# Shaping a minibinder against a MULE transposase domain-containing protein

The target is a MULE transposase domain-containing protein from the fungal family Glomeraceae, and the sequence here may be a single domain of it. Its binding site is largely hydrophobic, formed by strands together with neighbouring helices and loops.

Target sequence: MFIRLGSIVKDYNNSGQGKAALQEYDACNGKAFILCIVTSLMCRVHEKISQAGELCYMDASASFEQLNTSITLLYTSCTVGALPLGMFITSDELETTLKKAIGLLKTILPEYAFFRRSPLVGLVIFLTDDSSAERKALELCWPKGIIMNSIIQVN

Starting binder, 79 residues: MSESESRRLREEFIRGLLELLKPILREQWKNAEKQGRGEEVEKAYREFVRLFEEFKKNPELSDAALKAAARVIQVYIRQ

Backbone model:
């Protein structure tokens, strides 16, 4: 019998090490693979670091060596350096996939996420690259946030 | 972001990901050996386990560990 990630995610969610959410890959129904993770360290950053409510970078690492699997990192920056807020892994970088991934991420974020603003309200400023798929997904998932291009706004 | 900051962020991501995937790797590896499945499946699992153990000793292997995790996920999706 093949072990499915669903049972492993359930065990992880009971472990105290963090929370995860999963959408299984299903090409027949047009479902991309999505795995979201918020570790207990990330929860402490959300709770304790005021910058978690002010600014978030959303940064997708490039697909590795022609692999379609993408890893997306959410983090904030403060005087001690970059601090993690969440991550997700997807089988593609389409807008619909990113929208669903952010939606799943919101279900595992703590109520105090983004320095007490909540997962639903989100934070003041998102910094992302020039990806229209990322920008559109952020606008749909956190409409009250301001989205800026990190290349332009970092200067 | 600086390379050192990027490395720290990757280390946290890899640590969380590896803890999540660790139980599935053990069971999929055992099942692949018992079921005689293809060499590619076994290579992906063996490489991930090797890099996971090396990453614990040397966190600067973060990019290699992420590649191995991506391969395991691709194998998982195909099954």

The binder starts out using mainly two helices. From helix 1, Leu9, Phe13, Leu17, Leu20 and Ile24 cover a stretch of the target running from Pro84 past Met87 and Ile37 to Leu5. Helix 3 lies against target Phe64, Leu67, Thr69, Phe33 and Tyr25.

All structures here are predicted, and every effect on binding is assessed from those models rather than measured. Each round makes one or two substitutions in the parent, the best binder so far.

## Round 1: p.Leu9Ile

Does it matter if this helix 1 leucine becomes its isomer?

Prediction: The variant ranks lower, and the parent stays. Binder Leu9 nestles against target Tyr75, Ala82, Leu83 and Pro84, whereas the isoleucine variant cannot be placed reliably. Branching nearer the backbone may fit this patch less well.

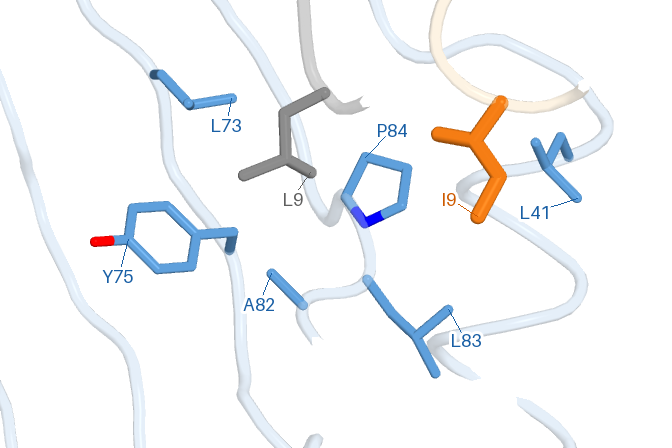
The p.Leu9Ile site, with the old side chain gray, the new one orange, and target residues including Tyr75, Leu83 and Pro84 blue. In every panel, a dashed line is a polar contact in that particular model; the text goes by what most predictions agree on, which may be fewer bonds.

## Round 2: p.Ile24Lys/p.Arg71Phe

What if helix 1 gains a charge while helix 3 trades one for a ring?

Prediction: The pair is predicted to be strongly deleterious and is dropped. In the parent, Ile24 meets target Leu5 and Ile8, and Arg71 meets target Leu67. The variant has no dependable pose. Lysine among hydrophobic residues is a plausible cost, though the two effects cannot be separated.

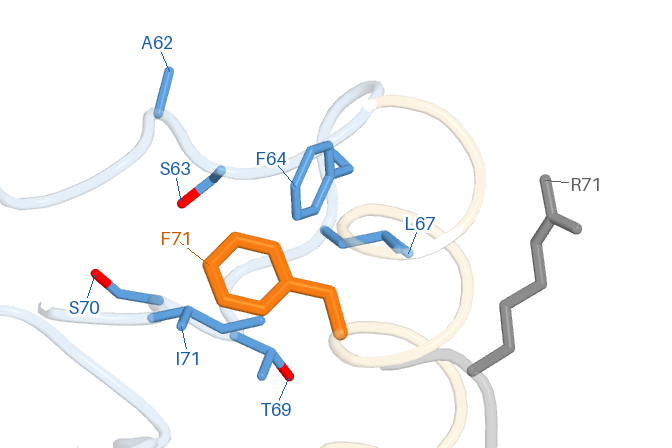
The p.Arg71Phe substitution beside target Phe64, Leu67 and Thr69.

## Round 3: p.Arg8Thr/p.Arg71Ile

How does the binder fare with shorter, uncharged residues replacing two arginines?

Prediction: It ranks lower, so both arginines remain. Binder Arg8, in helix 1, only grazes target Val80, Gly81 and Ala82, while binder Arg71 rests on target Leu67. The variant's placement is too uncertain to show what replaces these contacts.

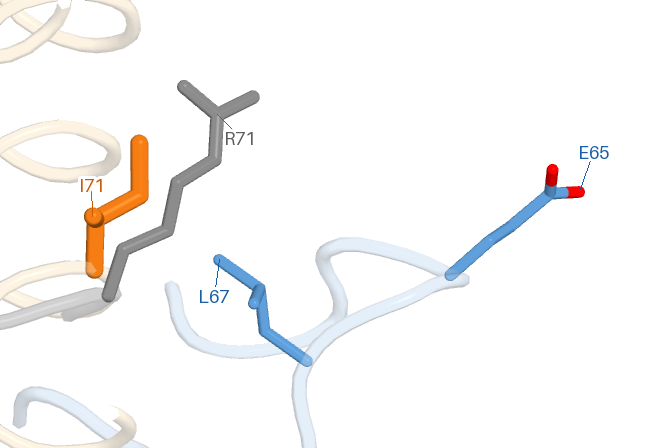
The p.Arg71Ile substitution with target Glu65 and Leu67.

## Round 4: p.Ser6Val/p.Ser62Gly

What comes of replacing one serine in helix 1 and another in helix 3?

Prediction: The design ranks far higher and becomes the parent. Neither serine holds a steady contact; binder Val6 now brushes target Val80, and binder Gly62 stays unengaged. The whole binder shifts, however. Its Leu21 gains target Leu35 and Ile89, its Met1 moves from target Tyr75 to Val80, and its Leu9 leaves target Tyr75 and Pro84. The benefit may come from this reseating, but neither substitution can be credited alone.

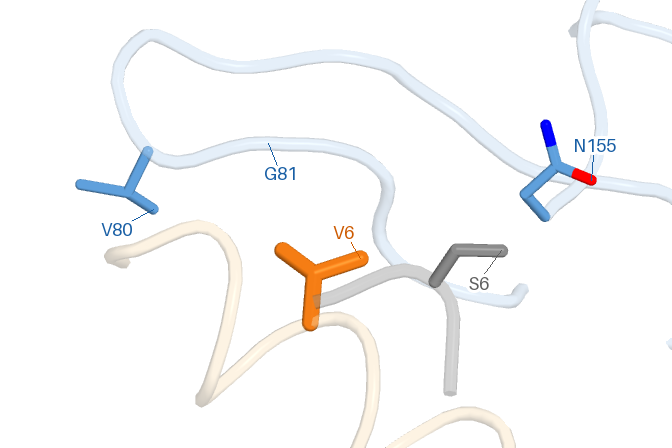
The p.Ser6Val substitution near target Val80 and Gly81.

## Round 5: p.Glu27Ile/p.Lys67Leu

What happens when two charged interface residues turn hydrophobic?

Prediction: The result ranks far lower than the new parent and is set aside. Binder Glu27, in helix 1, lies against target Arg4 and Leu5, forming a salt bridge with the arginine. Isoleucine reaches target Ile3, Leu5 and Ile8 but cannot pair with a charge. Binder position 67, in helix 3, touches target Phe64 either way, so the lost bridge is the likelier cause.

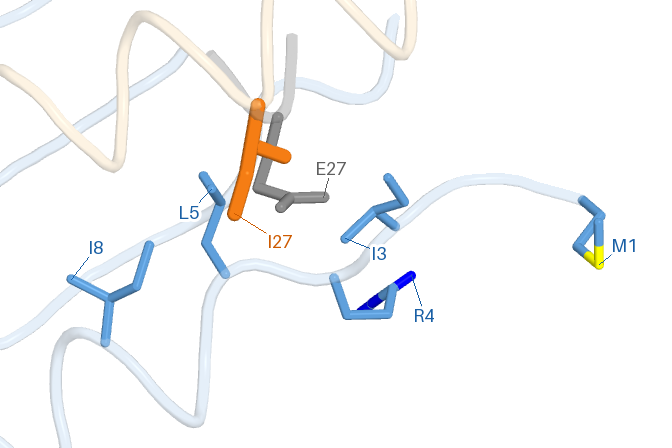
The p.Glu27Ile substitution among target Ile3, Arg4, Leu5 and Ile8.

## Round 6: p.Glu27Ala/p.Gln28Arg

And if that glutamate becomes alanine, with an arginine next door?

Prediction: This is predicted to be strongly deleterious, and the parent stands. Binder Ala27 contacts only target Ile3. Binder Arg28 settles against target Leu5 and Phe33, where glutamine merely skims target Met1 and Phe33. The extra packing apparently fails to offset removing a negative charge and adding a positive one near target Arg4.

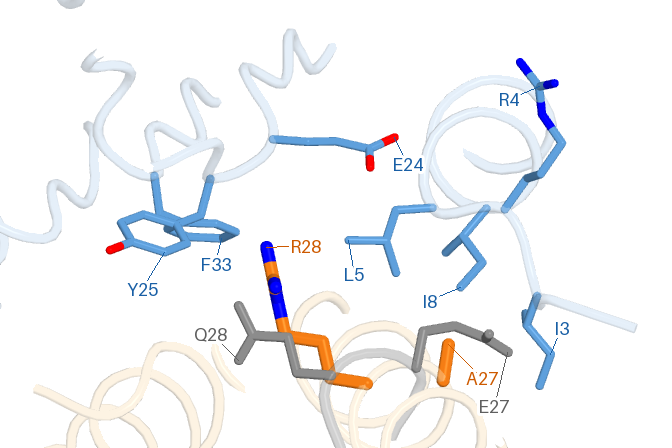
The p.Glu27Ala/p.Gln28Arg pair with target Ile3, Arg4, Leu5 and Phe33.

## Round 7: p.Tyr76Val

What does exchanging a helix 3 aromatic ring for a small branched group do?

Prediction: The variant ranks far lower, so tyrosine is retained. In the parent, Tyr76 leans on target Met1 and Tyr25; with valine, no trustworthy pose emerges. Valine probably lacks the reach, and it is also less suited to a helix.

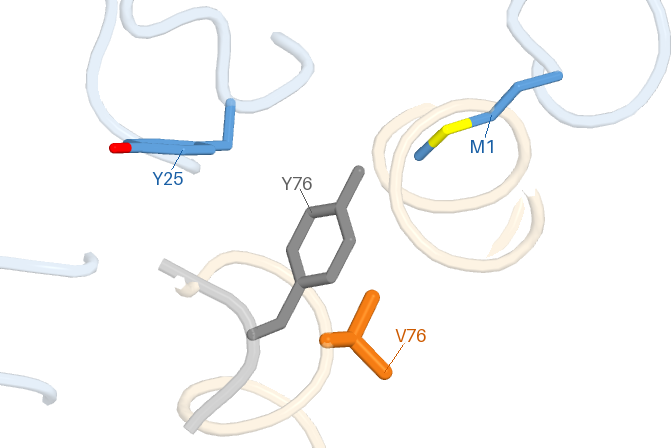
The p.Tyr76Val substitution beside target Met1 and Tyr25.

## Round 8: p.Pro23Leu/p.Gly62Ser

Suppose helix 1 loses its proline and position 62 returns to serine: what follows?

Prediction: The pair ranks far lower and is discarded. Binder Pro23 sits against target Ile8, while binder Gly62 has no stable partner, and the variant's binding mode is unresolved. Proline and glycine both influence backbone shape, so either might help position the helices.

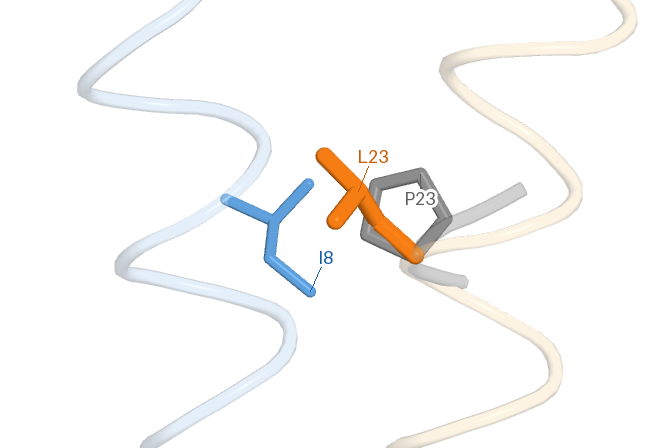
The p.Pro23Leu substitution next to target Ile8.

## Round 9: p.Met1Val/p.Glu27Leu

How do valine at the binder's N-terminus and leucine at position 27 compare with the parent?

Prediction: Together they rank lower and are not kept. Binder residue 1 moves from target Val80 to Tyr75 and Ser77. Binder Leu27 touches target Ile3 and Leu5, without the bridge to target Arg4. Again, hydrophobic contact seems a poor exchange for the charge pair.

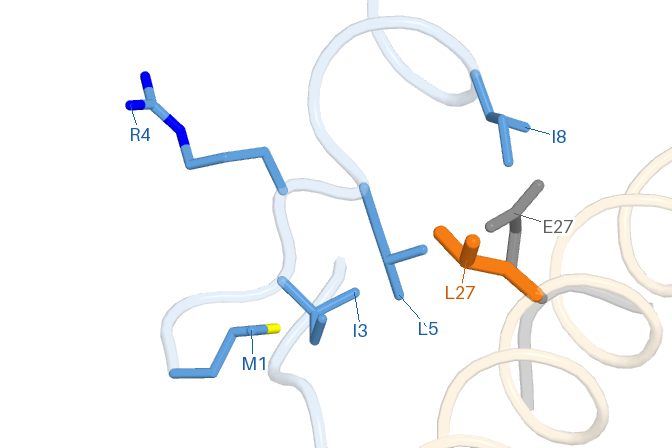
The p.Glu27Leu substitution with target Ile3, Arg4 and Leu5.

## Round 10: p.Gln28Met/p.Gln74Glu

What if one glutamine becomes hydrophobic and another acidic?

Prediction: The combination is predicted to be strongly deleterious, leaving the parent in place. Binder Met28 presses on target Phe33, which glutamine only brushes. In helix 3, Glu74 preserves the glutamine's contact with target Leu67 and its hydrogen bonds to target Asn68 and Thr69. These local contacts do not explain the fall. Partly burying a charge may be costly, and binder Glu27 also loses its salt bridge to target Arg4.

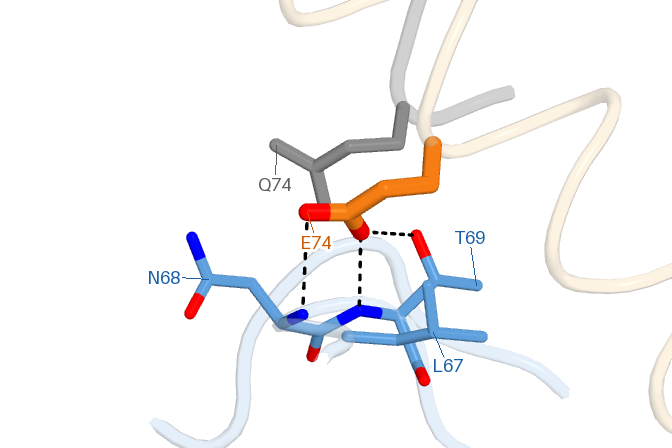
The p.Gln74Glu substitution against target Leu67, Asn68 and Thr69.

## Round 11: p.Arg10Met

Does methionine make a difference at a helix 1 position with no lasting target contact?

Prediction: The design ranks lower, and arginine stays. Binder Met10 just reaches target Leu73, but the pose shifts, parting binder Ile24, Ala70 and Tyr76 from target Phe33, Phe64 and Met1, respectively. Those distant losses probably outweigh the marginal gain.

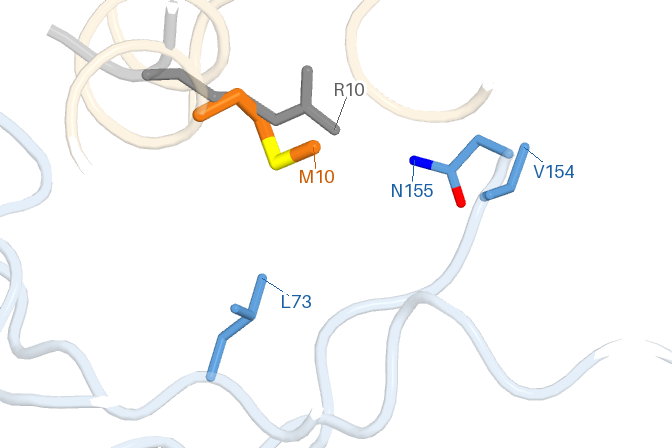
The p.Arg10Met substitution near target Leu73, Val154 and Asn155.

## Round 12: p.Asn31Val

What is the effect of valine in place of a polar residue late in helix 1?

Prediction: It is predicted to be deleterious and is not adopted. Binder Asn31 contacts target Met1, whereas valine contacts target Phe2. Elsewhere, binder Met1, Leu17 and Tyr76 lose target Val80, Ile89 and Met1, respectively, suggesting a loosening across the interface.

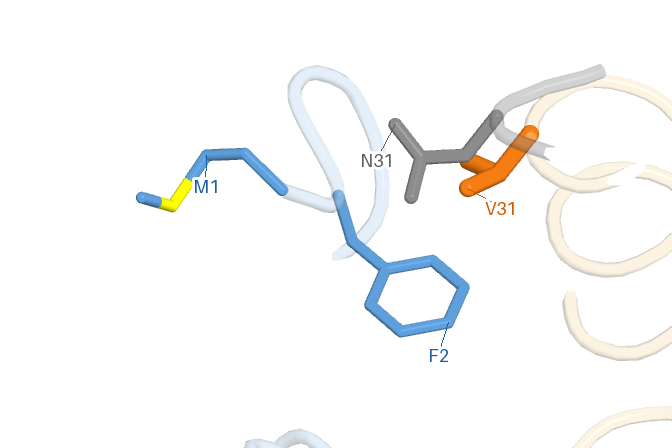
The p.Asn31Val substitution beside target Met1 and Phe2.

## Round 13: p.Ile24Leu/p.Gln74Pro

Where does an isomer swap in helix 1, with a proline in helix 3, leave the design?

Prediction: It ranks far lower, and the parent continues. Binder Ile24 fits against target Leu5, Phe33 and Leu35. Binder Gln74 hydrogen-bonds to the backbone of target Asn68 and Thr69 and to the latter's side chain. The variant has no reliable placement. Proline cannot make those bonds and may bend the helix, although the leucine could contribute too.

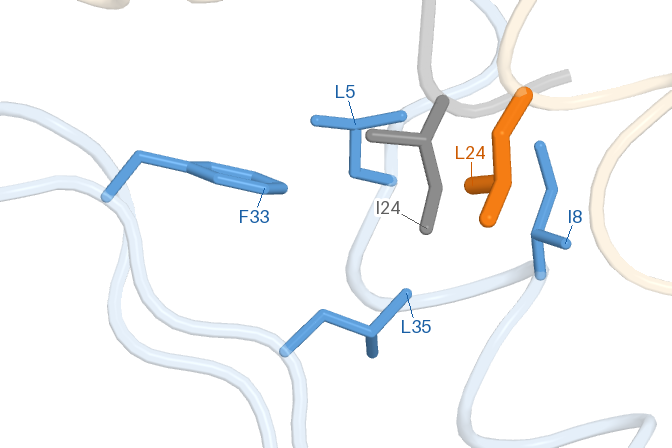
The p.Ile24Leu substitution among target Leu5, Ile8, Phe33 and Leu35.

## Round 14: p.Pro23Leu/p.Glu27Ser

What about leucine at position 23 alongside a small polar residue at 27?

Prediction: The pair is predicted to be strongly deleterious and goes no further. Binder Leu23 keeps the proline's contact with target Ile8. Binder Ser27 hydrogen-bonds to the backbone of target Ile3 but gives up target Arg4 and Leu5. Polarity alone may not replace glutamate's length and charge, though both positions could share the blame.

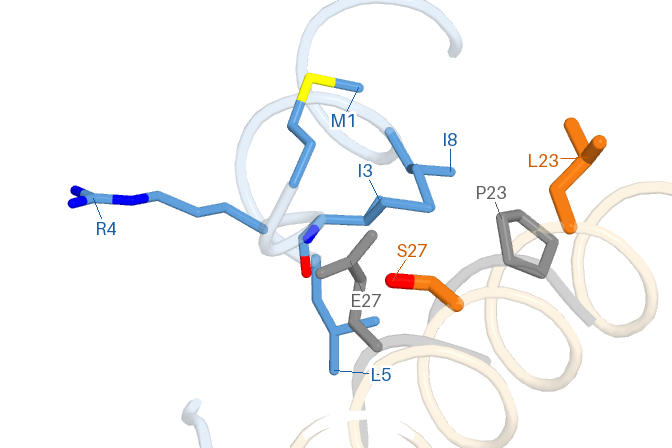
The p.Pro23Leu/p.Glu27Ser pair with target Ile3, Arg4, Leu5 and Ile8.

## Round 15: p.Arg10Ser/p.Leu21Ala

How does shortening two helix 1 side chains play out?

Prediction: The variant ranks far lower and is dropped. In the parent, Arg10 has no consistent target partner, while Leu21 covers target Leu35 and Ile89. No convincing pose is found for the variant, but alanine would probably leave that hydrophobic strand surface poorly covered.

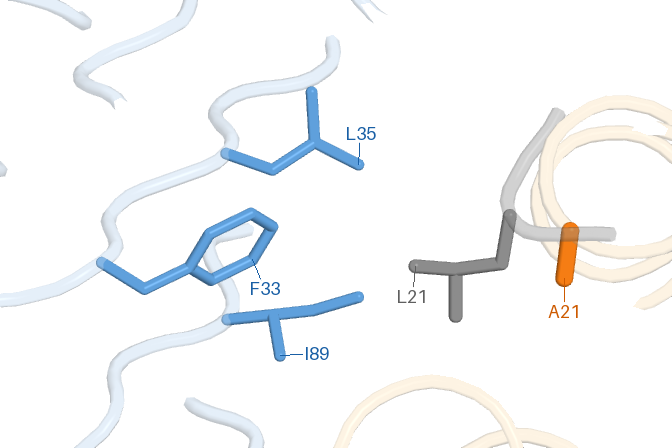
The p.Leu21Ala substitution facing target Phe33, Leu35 and Ile89.

## Round 16: p.Arg10Lys/p.Leu21Phe

What if position 10 keeps its charge and position 21 grows?

Prediction: This also ranks far lower, so the parent is unchanged. Binder Lys10, like arginine, makes no steady contact. Binder Phe21 meets target Leu5 instead of Leu35 and Ile89, and in the shifted pose binder Ile24 loses target Phe33 and Leu35. The ring may be too bulky for the leucine's place.

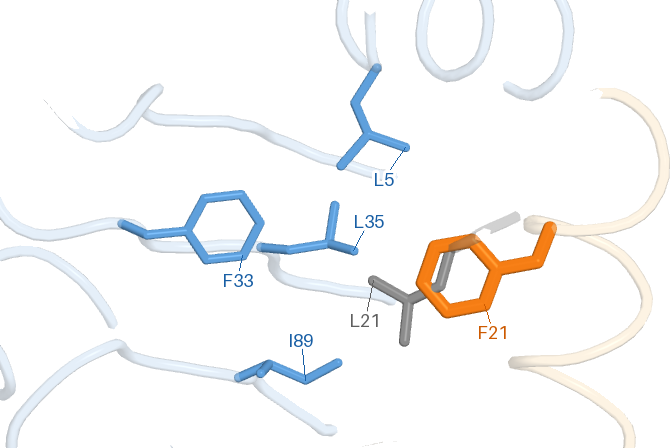
The p.Leu21Phe substitution with target Leu5, Phe33, Leu35 and Ile89.

## Round 17: p.Leu17Val

What does a smaller hydrophobic residue do in the middle of helix 1?

Prediction: It is predicted to be beneficial and is carried forward. Binder Leu17 contacts target Ile37, Met87 and Ile89; valine keeps Ile37 and Met87. Binder Val6 now settles onto target Val80 and Gly81, and binder Leu9 gains target Leu41. Meanwhile, binder Leu20 and Leu21 release target Leu35, and binder Met1 leaves target Val80. The smaller side chain may let the early turns of the helix sit closer.

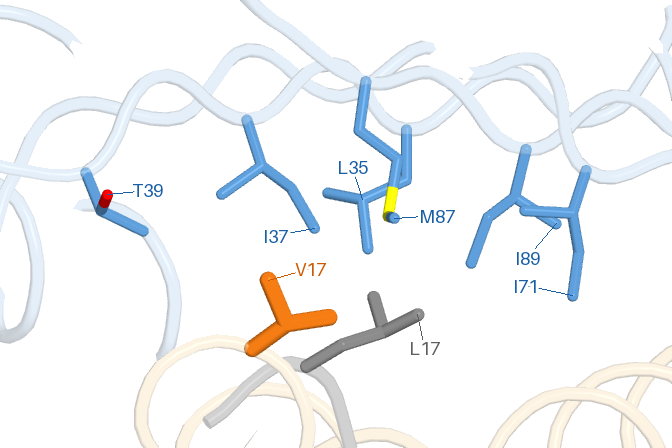
The p.Leu17Val substitution against target Ile37, Met87 and Ile89.

## What this target wants from a binder

The best design overall carries p.Ser6Val/p.Leu17Val/p.Ser62Gly. It ranks far higher than the start, and its interface is predicted with confidence.

Final sequence: MSESEVRRLREEFIRGVLELLKPILREQWKNAEKQGRGEEVEKAYREFVRLFEEFKKNPELGDAALKAAARVIQVYIRQ

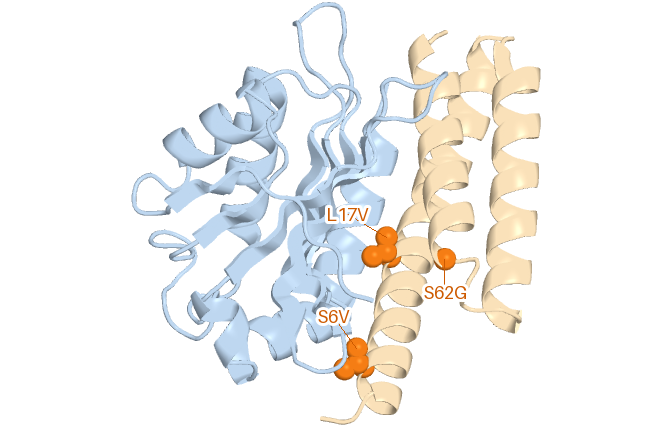
The whole final complex, with the target pale blue, the binder pale orange and side chains that differ from the start as orange spheres.

The predictions favor a closely sized hydrophobic face on helix 1. Binder Val6 lies by target Val80, Leu9 by target Leu41, Phe13 and Val17 by target Met87, Leu20 by target Tyr12, Leu21 by target Ile89, and Ile24 by target Leu5 and Leu35. Single substitutions support leucine over isoleucine at position 9 and valine over leucine at 17. Binder Val6 and Gly62 are supported only as a pair, and Phe13 and Leu20 are untested.

The models also favor particular polar residues: binder Glu27 beside target Arg4, and a neutral binder Gln74 hydrogen-bonding to the target's Asn68 and Thr69. Every variant replacing either ranks lower, though each carries a second substitution, and the final model shows Glu27 against the arginine without a salt bridge. Binder Arg10, Asn31 and Tyr76 each outrank the lone replacement tried, despite not being among the final model's main contacts.

The predictions argue against a charge at binder position 24, a much smaller or larger residue at 21, proline at 74 and leucine at 23, all on the evidence of paired substitutions. Even at this hydrophobic site, they favor side chains that fit and preserve the pose over simply adding hydrophobic surface.